Q: The target is the anti-sigma F factor antagonist from Clostridia: MGVSFETLNNTLIIKLNGELDHHSSTYIRDSIDEAILKKNPRNIIFDMSGLNFMDSSGIGVIIGRYKQITSNGGKVGIVSMKPQIKRIYEICGLKRIIPNYDSIKTAIEKL

The starting design is an 82-residue minibinder: SRPLSPAELKKLFDEFMRVLEGEELNRTYRKIQKEVANGGPDPDDPDAPTDAEFENLRVKMHGIIDAFLQGEGLAAMLAVLQ

The two are predicted to dock like this:
Amino acid sequence: MGVSFETLNNTLIIKLNGELDHHSSTYIRDSIDEAILKKNPRNIIFDMSGLNFMDSSGIGVIIGRYKQITSNGGKVGIVSMKPQIKRIYEICGLKRIIPNYDSIKTAIEKL
Amino acid sequence: SRPLSPAELKKLFDEFMRVLEGEELNRTYRKIQKEVANGGPDPDDPDAPTDAEFENLRVKMHGIIDAFLQGEGLAAMLAVLQ
């Protein structure tokens, strides 16, 4: 499981690769928190194109960062979910708080 | 009535995490994502997720998001998982 970052204007793009579960969630959360502290972005985008699995621990990481960013007036988006991830996104209700976009470009325009 | 002590809050948090990361929900996540990744339902798969497993996950996680959106605390979120 890995995470990498790209900054575009005031948006931090968070690329997730592998599995976001109770084994990886602490490492991924800490890595994202460090990137947010260093870059101080207004918005974040989770790029899930490399994400193969997600459970409740992973949803918690995403919701926690959503709370942090929106508390400061920013916005959060998700792009490029694989079908199994999108199913979890829908079943677990994450769609109720974080929108899905077709691409990073579209997400940046709409955020 | 009275605020929870640090020990009581820790006990509540530990119970919340135990249920949230418990094998019951973890199995359901694995079953659902395996099914979708394999191209959809397989009526011959004895490990296919059941309707009860889907509903249990959906109700629990939507309840947690409801509590989060309403600003409710950890006790309310744990009650959802029970």
């Amino acid at each position: 499981m890995g995470v990498s970052f790209e900054t575009l204007n005031n948006t931090l793009i968070i690329k997730l690769n592998g599995e976001l579960d109770h084994h990886s969630s602490t490492y991924i959360r800490d890595s994202i928190d460090e990137a947010i502290l260093k870059k101080n972005p207004r918005n974040i985008i989770f790029d899930m194109s490399g994400l193969n699995f997600m459970d409740s621990s992973g949803i918690g990481v995403i919701i926690g960062r959503y709370k942090q960013i929106t508390s400061n007036g920013g916005k959060v988006g998700i792009v490029s979910m694989k079908p199994q991830i999108k199913r979890i996104y829908e079943i677990c209700g994450l769609k109720r708080i974080i929108p899905n976009y077709d691409s990073i470009k579209t997400a940046i325009e709409k955020l | 009535s009275r605020p929870l002590s640090p020990a009581e809050l820790k006990k509540l948090f530990d119970e919340f995490m135990r249920v949230l990361e418990g094998e019951e929900l973890n199995r359901t996540y694995r079953k659902i994502q395996k099914e979708v990744a394999n191209g959809g339902p397989d009526p011959d798969d004895p490990d296919a997720p059941t309707d009860a497993e889907f509903e249990n996950l959906r109700v629990k996680m939507h309840g947690i998001i409801d509590a989060f959106l309403q600003g409710e605390g950890l006790a309310a979120m744990l009650a959802v998982l029970q």

Where do they meet?

A: The site is mostly helical. Binder helix 2 lies against target Phe53, Ser56, Gln84 and Ile88, while helix 3 covers target Ile63, Ile91 and Cys92. All structures and outcomes here are computational predictions about the interface, not measurements. Each mutant is compared with the parent sequence, the best design up to that point.

Q: What happens with methionine in place of Tyr29, in binder helix 2?

A: It comes out ahead in the prediction and is carried forward. Methionine keeps tyrosine's packing against target Asp55, Ser56, Ile59 and Ile88, but gives up Phe53, Cys92 and hydrogen bonding to Ser56. Meanwhile, binder helix 1 gains contact with target Arg29, Gly64 and Lys67. A slimmer, flexible side chain may let the binder settle differently.

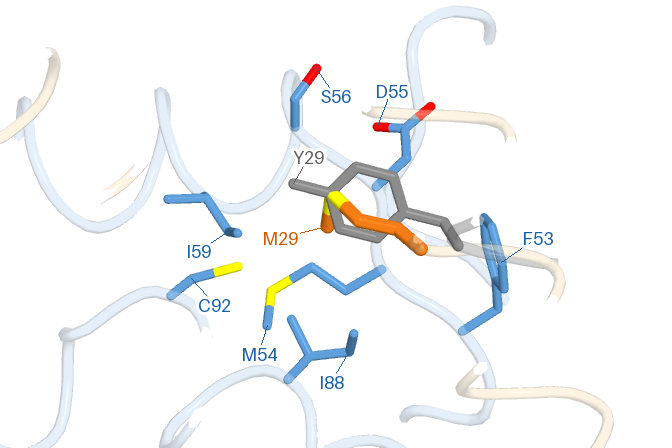
Methionine (orange) in place of Tyr29 (gray), with target residues including Asp55, Ser56 and Ile88 in blue. Each close-up shows one of several predicted models, with close polar atoms joined by dashes; the text counts only contacts that most of the models share.

Q: And aspartate in place of Gln33, a turn further along?

A: That mutant falls far behind in the prediction. Glutamine rests against target Phe53, Gln84 and Ile88 and hydrogen-bonds to the Met54 backbone. With aspartate, no reliable binding arrangement emerges. A shorter, charged side chain probably suits this partly nonpolar spot poorly.

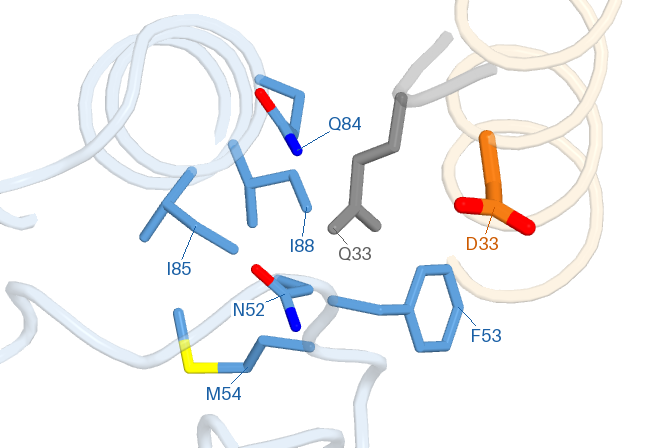
Aspartate in place of Gln33, near target Phe53, Met54, Gln84 and Ile88.

Q: What about tyrosine in place of Leu20, in binder helix 1?

A: It comes out behind. Leucine touches target Ser56 and hydrogen-bonds to it through its own backbone, whereas tyrosine finds no lasting partner. Binder Phe16 also loses target Gly60, although binder Lys10 gains a salt bridge to target Asp33. The ring may be too bulky to sit where leucine does.

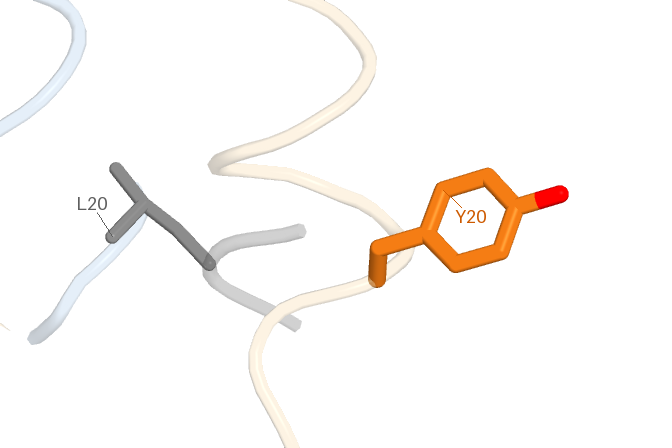
Tyrosine in place of Leu20, with the old binder overlaid on the new pose.

Q: How does glutamate in place of His62 fare, in binder helix 3?

A: The prediction is about level, so histidine stays. It hydrogen-bonds to the backbone of target Ile91 and Gly93 and touches Cys92, Gly93 and Arg96. Glutamate keeps only the packing against Gly93, suggesting those hydrogen bonds add little overall.

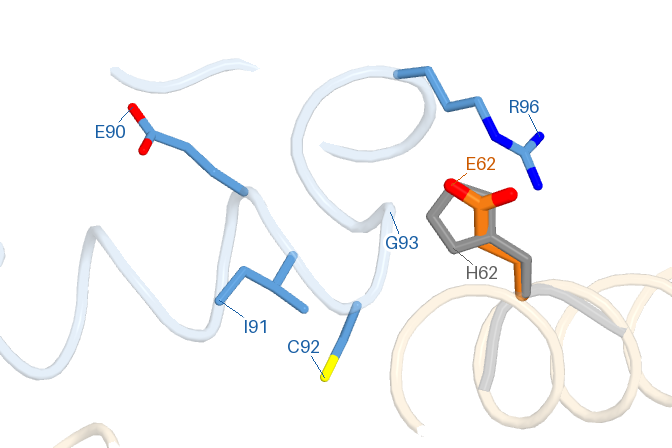
Glutamate in place of His62, near target Ile91, Cys92, Gly93 and Arg96.

Q: And tryptophan in place of Leu57, in the same helix?

A: This one lands behind the parent sequence. Tryptophan retains leucine's contacts with target Ile91 and Cys92 and reaches Ile88 too, while binder His62 loses target Arg96. The contacts do not clearly explain the setback, though the large ring may fit awkwardly.

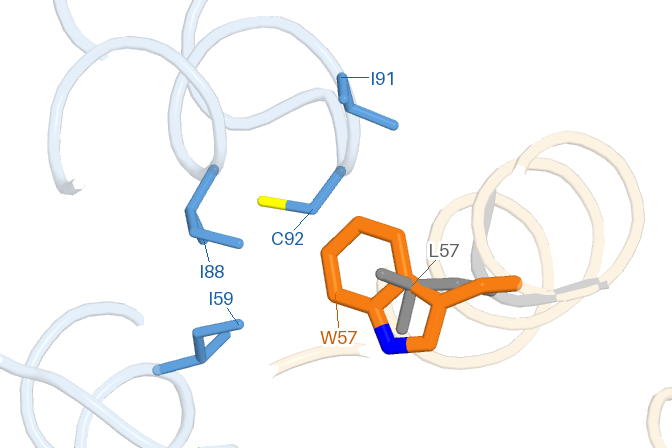
Tryptophan in place of Leu57, near target Ile88, Ile91 and Cys92.

Q: What of alanine in place of Gln33 together with valine in place of Leu57?

A: The pair comes out far behind. Alanine keeps only target Phe53, losing Gln84, Ile88 and the hydrogen bond to Met54, and valine scarcely reaches target Ile91 and Cys92. Both substitutions shorten an interface side chain, but neither can be blamed alone.

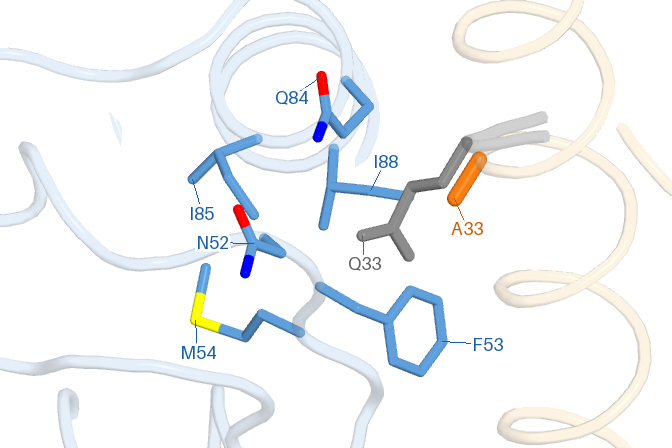
Alanine in place of Gln33, near target Phe53, Met54, Gln84 and Ile88.

Q: And asparagine in place of Leu57?

A: The prediction puts it far behind, so leucine remains. Asparagine holds no stable contact where leucine meets target Ile91 and Cys92. The binder shifts, and its helix 1 loses contacts with target Arg29, Gly60 and Lys67. In this parent sequence, leucine's nonpolar packing seems to help position the whole binder.

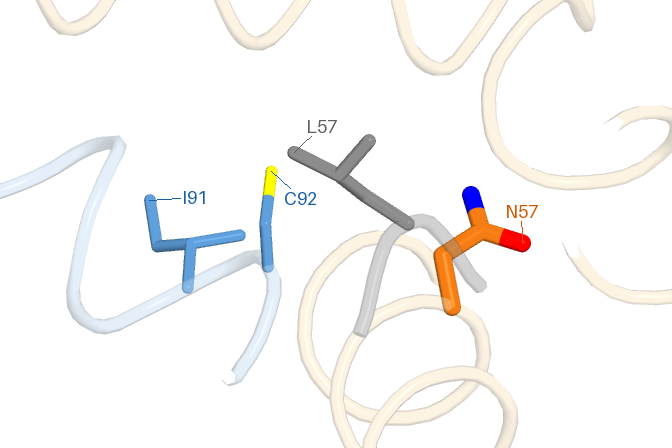
Asparagine in place of Leu57, with target Ile91 and Cys92.

Q: What does isoleucine in place of Phe54 do, also in helix 3?

A: It comes out ahead and joins the parent sequence. Both side chains lie against target Ile91, while binder Ala37 loses target Gln84 and binder His62 loses target Arg96. These contacts leave the gain unexplained, though a smaller nonpolar group may fit more comfortably.

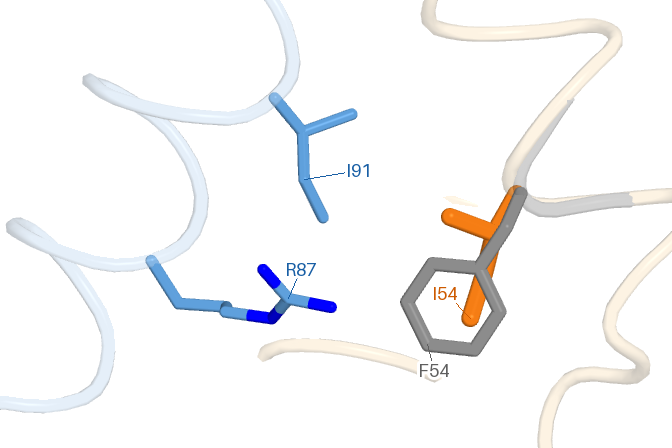
Isoleucine in place of Phe54, near target Arg87 and Ile91.

Q: How about aspartate in place of Phe13, in helix 1, with asparagine in place of Gly22, in the following loop?

A: Together they move ahead in the prediction, and both are kept. Phenylalanine lies across target Arg29, Gly60, Val61 and Gly64. Aspartate instead forms salt bridges with target Arg29 and Arg65, despite the like charge of nearby Asp33. Binder Asp14 also pairs with target Arg29, while binder position 22 has no steady partner before or after. Charge pairing is a plausible cause, but neither substitution is tested alone.

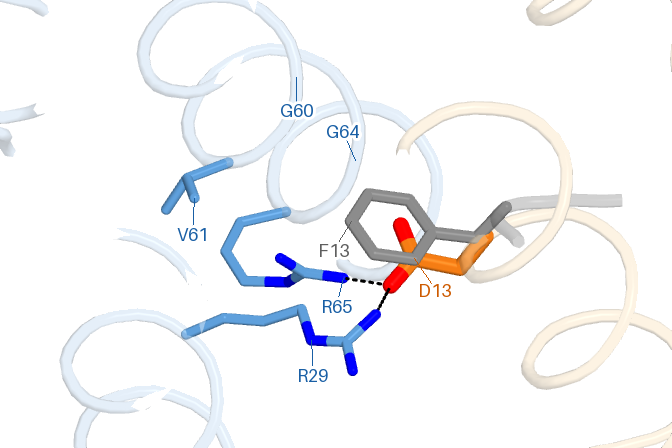
Aspartate in place of Phe13, near target Arg29, Val61 and Arg65.

Q: And arginine in place of Ile65, in binder helix 3?

A: It comes out about even and is not kept. Arginine preserves the contact with target Ile63 and adds a hydrogen bond to the Gly93 backbone, but brings its positive charge near target Arg96. Those effects may cancel.

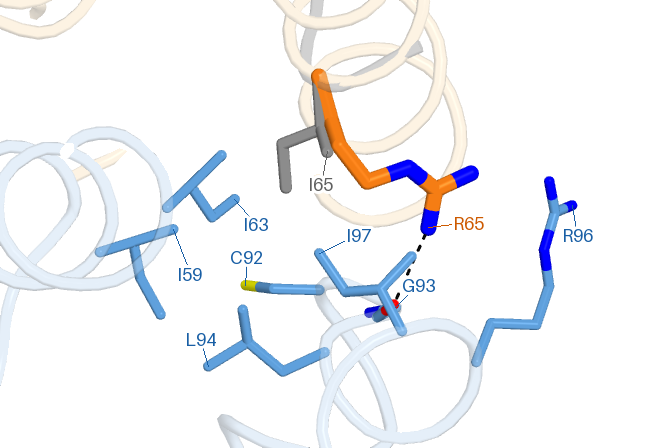
Arginine in place of Ile65, near target Ile63, Gly93 and Arg96.

Q: What about asparagine in place of the binder's new Asp13?

A: Little changes in the prediction, and aspartate stays. The salt bridges to target Arg29 and Arg65 give way to a hydrogen bond with Arg65, and the repulsion from target Asp33 disappears. A neutral polar group apparently serves about as well as a charged one.

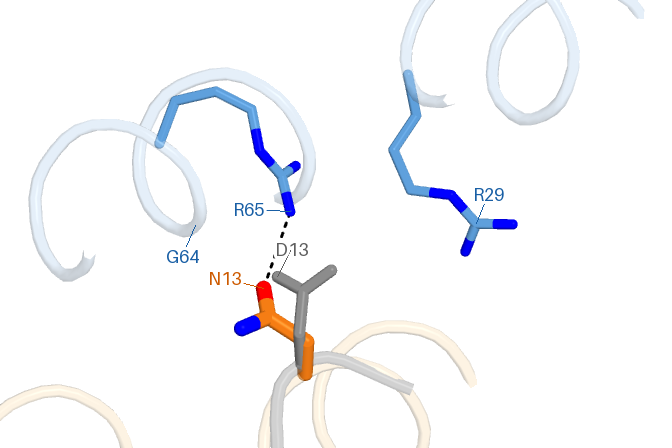
Asparagine in place of Asp13, near target Arg29, Gly64 and Arg65.

Q: And glutamate in place of Val36, in binder helix 2?

A: The two are about level, so valine remains. Either side chain meets target Pro83, Gln84 and Arg87. Glutamate forms no salt bridge with that arginine, and its carbon stem may simply stand in for valine.

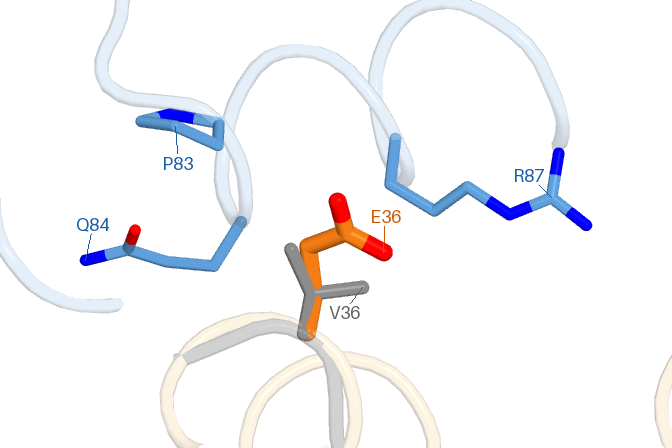
Glutamate in place of Val36, near target Pro83, Gln84 and Arg87.

Q: What comes of tyrosine in place of Leu9, in helix 1, plus threonine in place of Ala37, in helix 2?

A: The mutant roughly ties with the parent sequence, and neither substitution is kept. Leucine touches target Lys67 and Gln68; tyrosine retains Gln68 and hydrogen-bonds to Arg65 and the Gly64 backbone. Threonine firms up alanine's faint contact with target Gln84. New hydrogen bonds may only repay the cost of taking polar groups out of water.

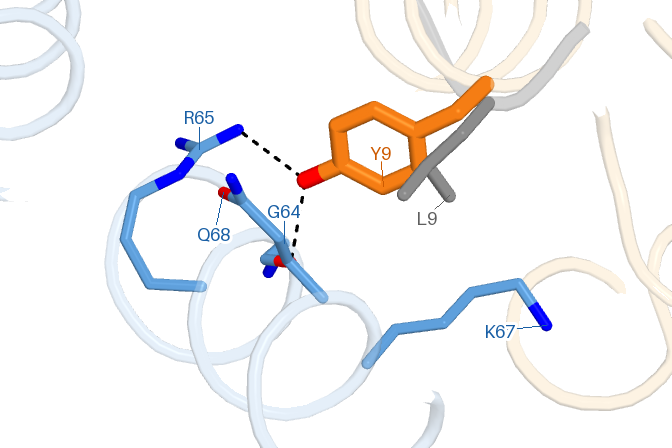
Tyrosine in place of Leu9, near target Gly64, Arg65, Lys67 and Gln68.

Q: And serine in place of Phe16, in helix 1, with asparagine in place of Leu57?

A: They come out about even and are not carried forward. Serine loses phenylalanine's packing against target Gly60 and Ile63, and asparagine leaves target Cys92 and only grazes Ile91. Elsewhere, binder Leu20 gains a hydrogen bond between its backbone and that of target Ser57. Since the same asparagine falls far behind in an earlier parent sequence, its cost seems to depend on context. Either the serine or the intervening substitutions could make the difference.

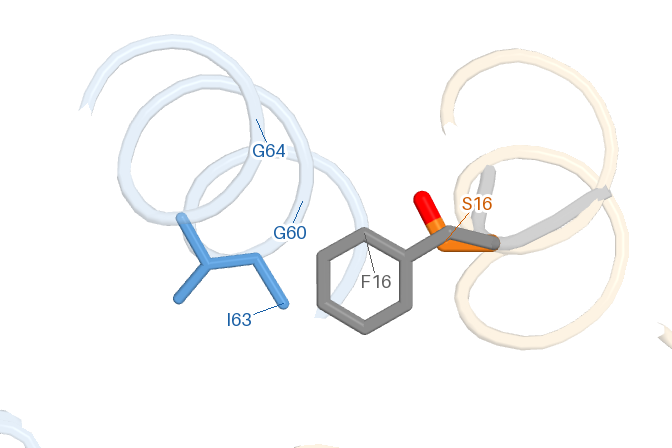
Serine in place of Phe16, with target Gly60, Ile63 and Gly64.

Q: How does tyrosine in place of Arg30 do, in binder helix 2?

A: The prediction hardly moves, so arginine stays. Both lean on target Phe53, where an aromatic ring seems to offer no more than arginine's long side chain.

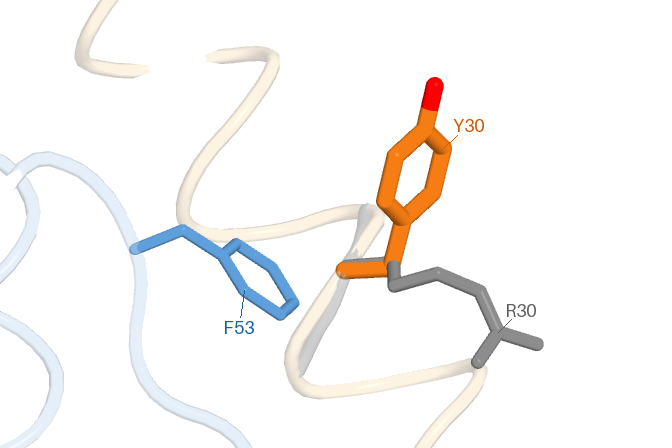
Tyrosine in place of Arg30, beside target Phe53.

Q: What about leucine in place of Met61 with threonine in place of His62, in helix 3?

A: This pair runs about level, leaving the parent sequence unchanged. Both new residues touch target Cys92, but methionine's reach to target Ser56 and Ile59 is gone, as is histidine's hydrogen bonding to the target backbone. Those contacts appear dispensable in this setting.

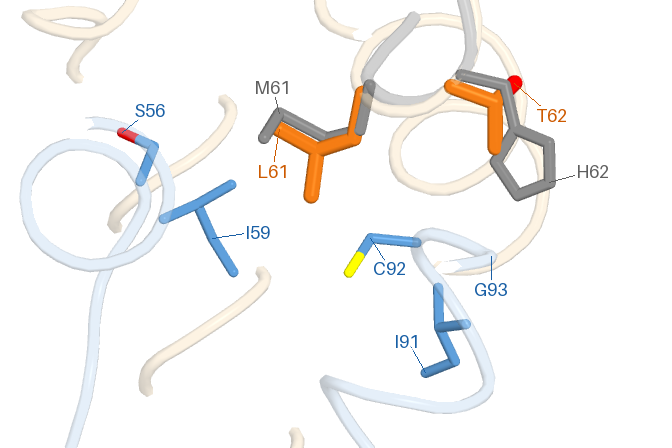
Leucine in place of Met61 and threonine in place of His62, near target Ser56, Ile59, Ile91 and Cys92.

Q: And methionine in place of Leu20?

A: It comes out neither ahead nor behind, and leucine stays. Methionine keeps the packing and backbone hydrogen bond to target Ser56, adds contact with Ile59 and Gly60, and bonds backbone to backbone with Ser57. Unlike tyrosine, this flexible chain preserves the Ser56 interaction, which may matter more than extra contacts.

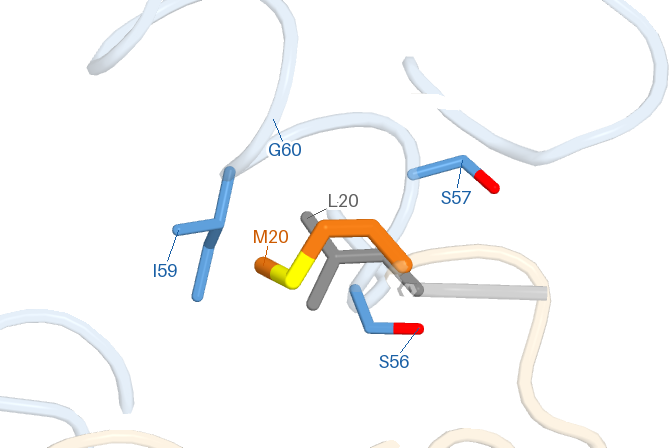
Methionine in place of Leu20, near target Ser56, Ser57, Ile59 and Gly60.

Q: What happens with phenylalanine in place of Asn26, in binder helix 2?

A: The result is much the same as the parent sequence, which keeps asparagine. Both residues touch target Asp55, but phenylalanine exchanges hydrogen bonding to target Ser56 for packing against His22, apparently an even trade.

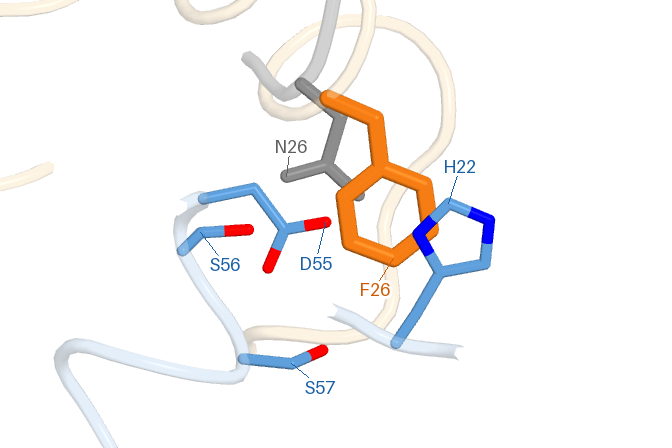
Phenylalanine in place of Asn26, near target His22, Asp55 and Ser56.

Q: Which design is best overall?

A: It has methionine in place of Tyr29, isoleucine in place of Phe54, aspartate in place of Phe13 and asparagine in place of Gly22. It comes out far ahead of the start in the prediction, with a confidently modelled interface. Its sequence is: SRPLSPAELKKLDDEFMRVLENEELNRTMRKIQKEVANGGPDPDDPDAPTDAEIENLRVKMHGIIDAFLQGEGLAAMLAVLQ

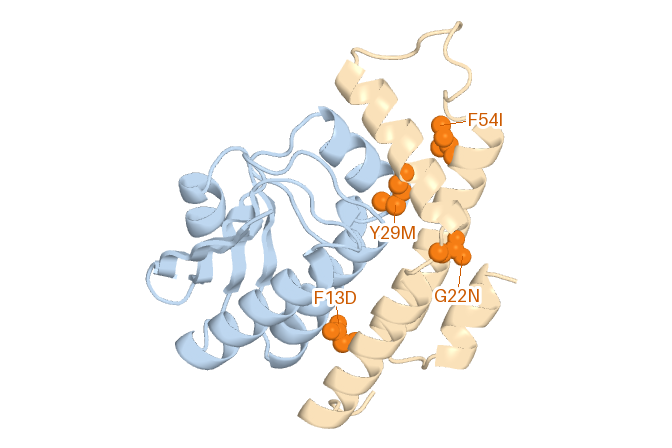
The whole final complex, with the target pale blue, the binder pale orange and side chains that differ from the start as orange spheres.

Q: So what does this target want from a binder?

A: The predictions favor medium-sized nonpolar side chains against target Ile88, Ile91 and Cys92: methionine at binder position 29, isoleucine at 54 and leucine at 57. The aromatic alternative at each does less well. They also favor binder Gln33, which reaches the backbone of target Met54, and leucine or methionine at binder position 20 beside target Ser56. Facing target Arg29 and Arg65, binder position 13 appears to suit a polar residue, either aspartate or asparagine.

The predictions argue against shortening binder Gln33 or putting tyrosine at position 20, and a small or polar residue at 57 is risky, depending on context. Binder positions 26, 30, 36, 62 and 65 tolerate the substitutions tried. Throughout, a side chain's fit seems to count for more than how much of the target it touches.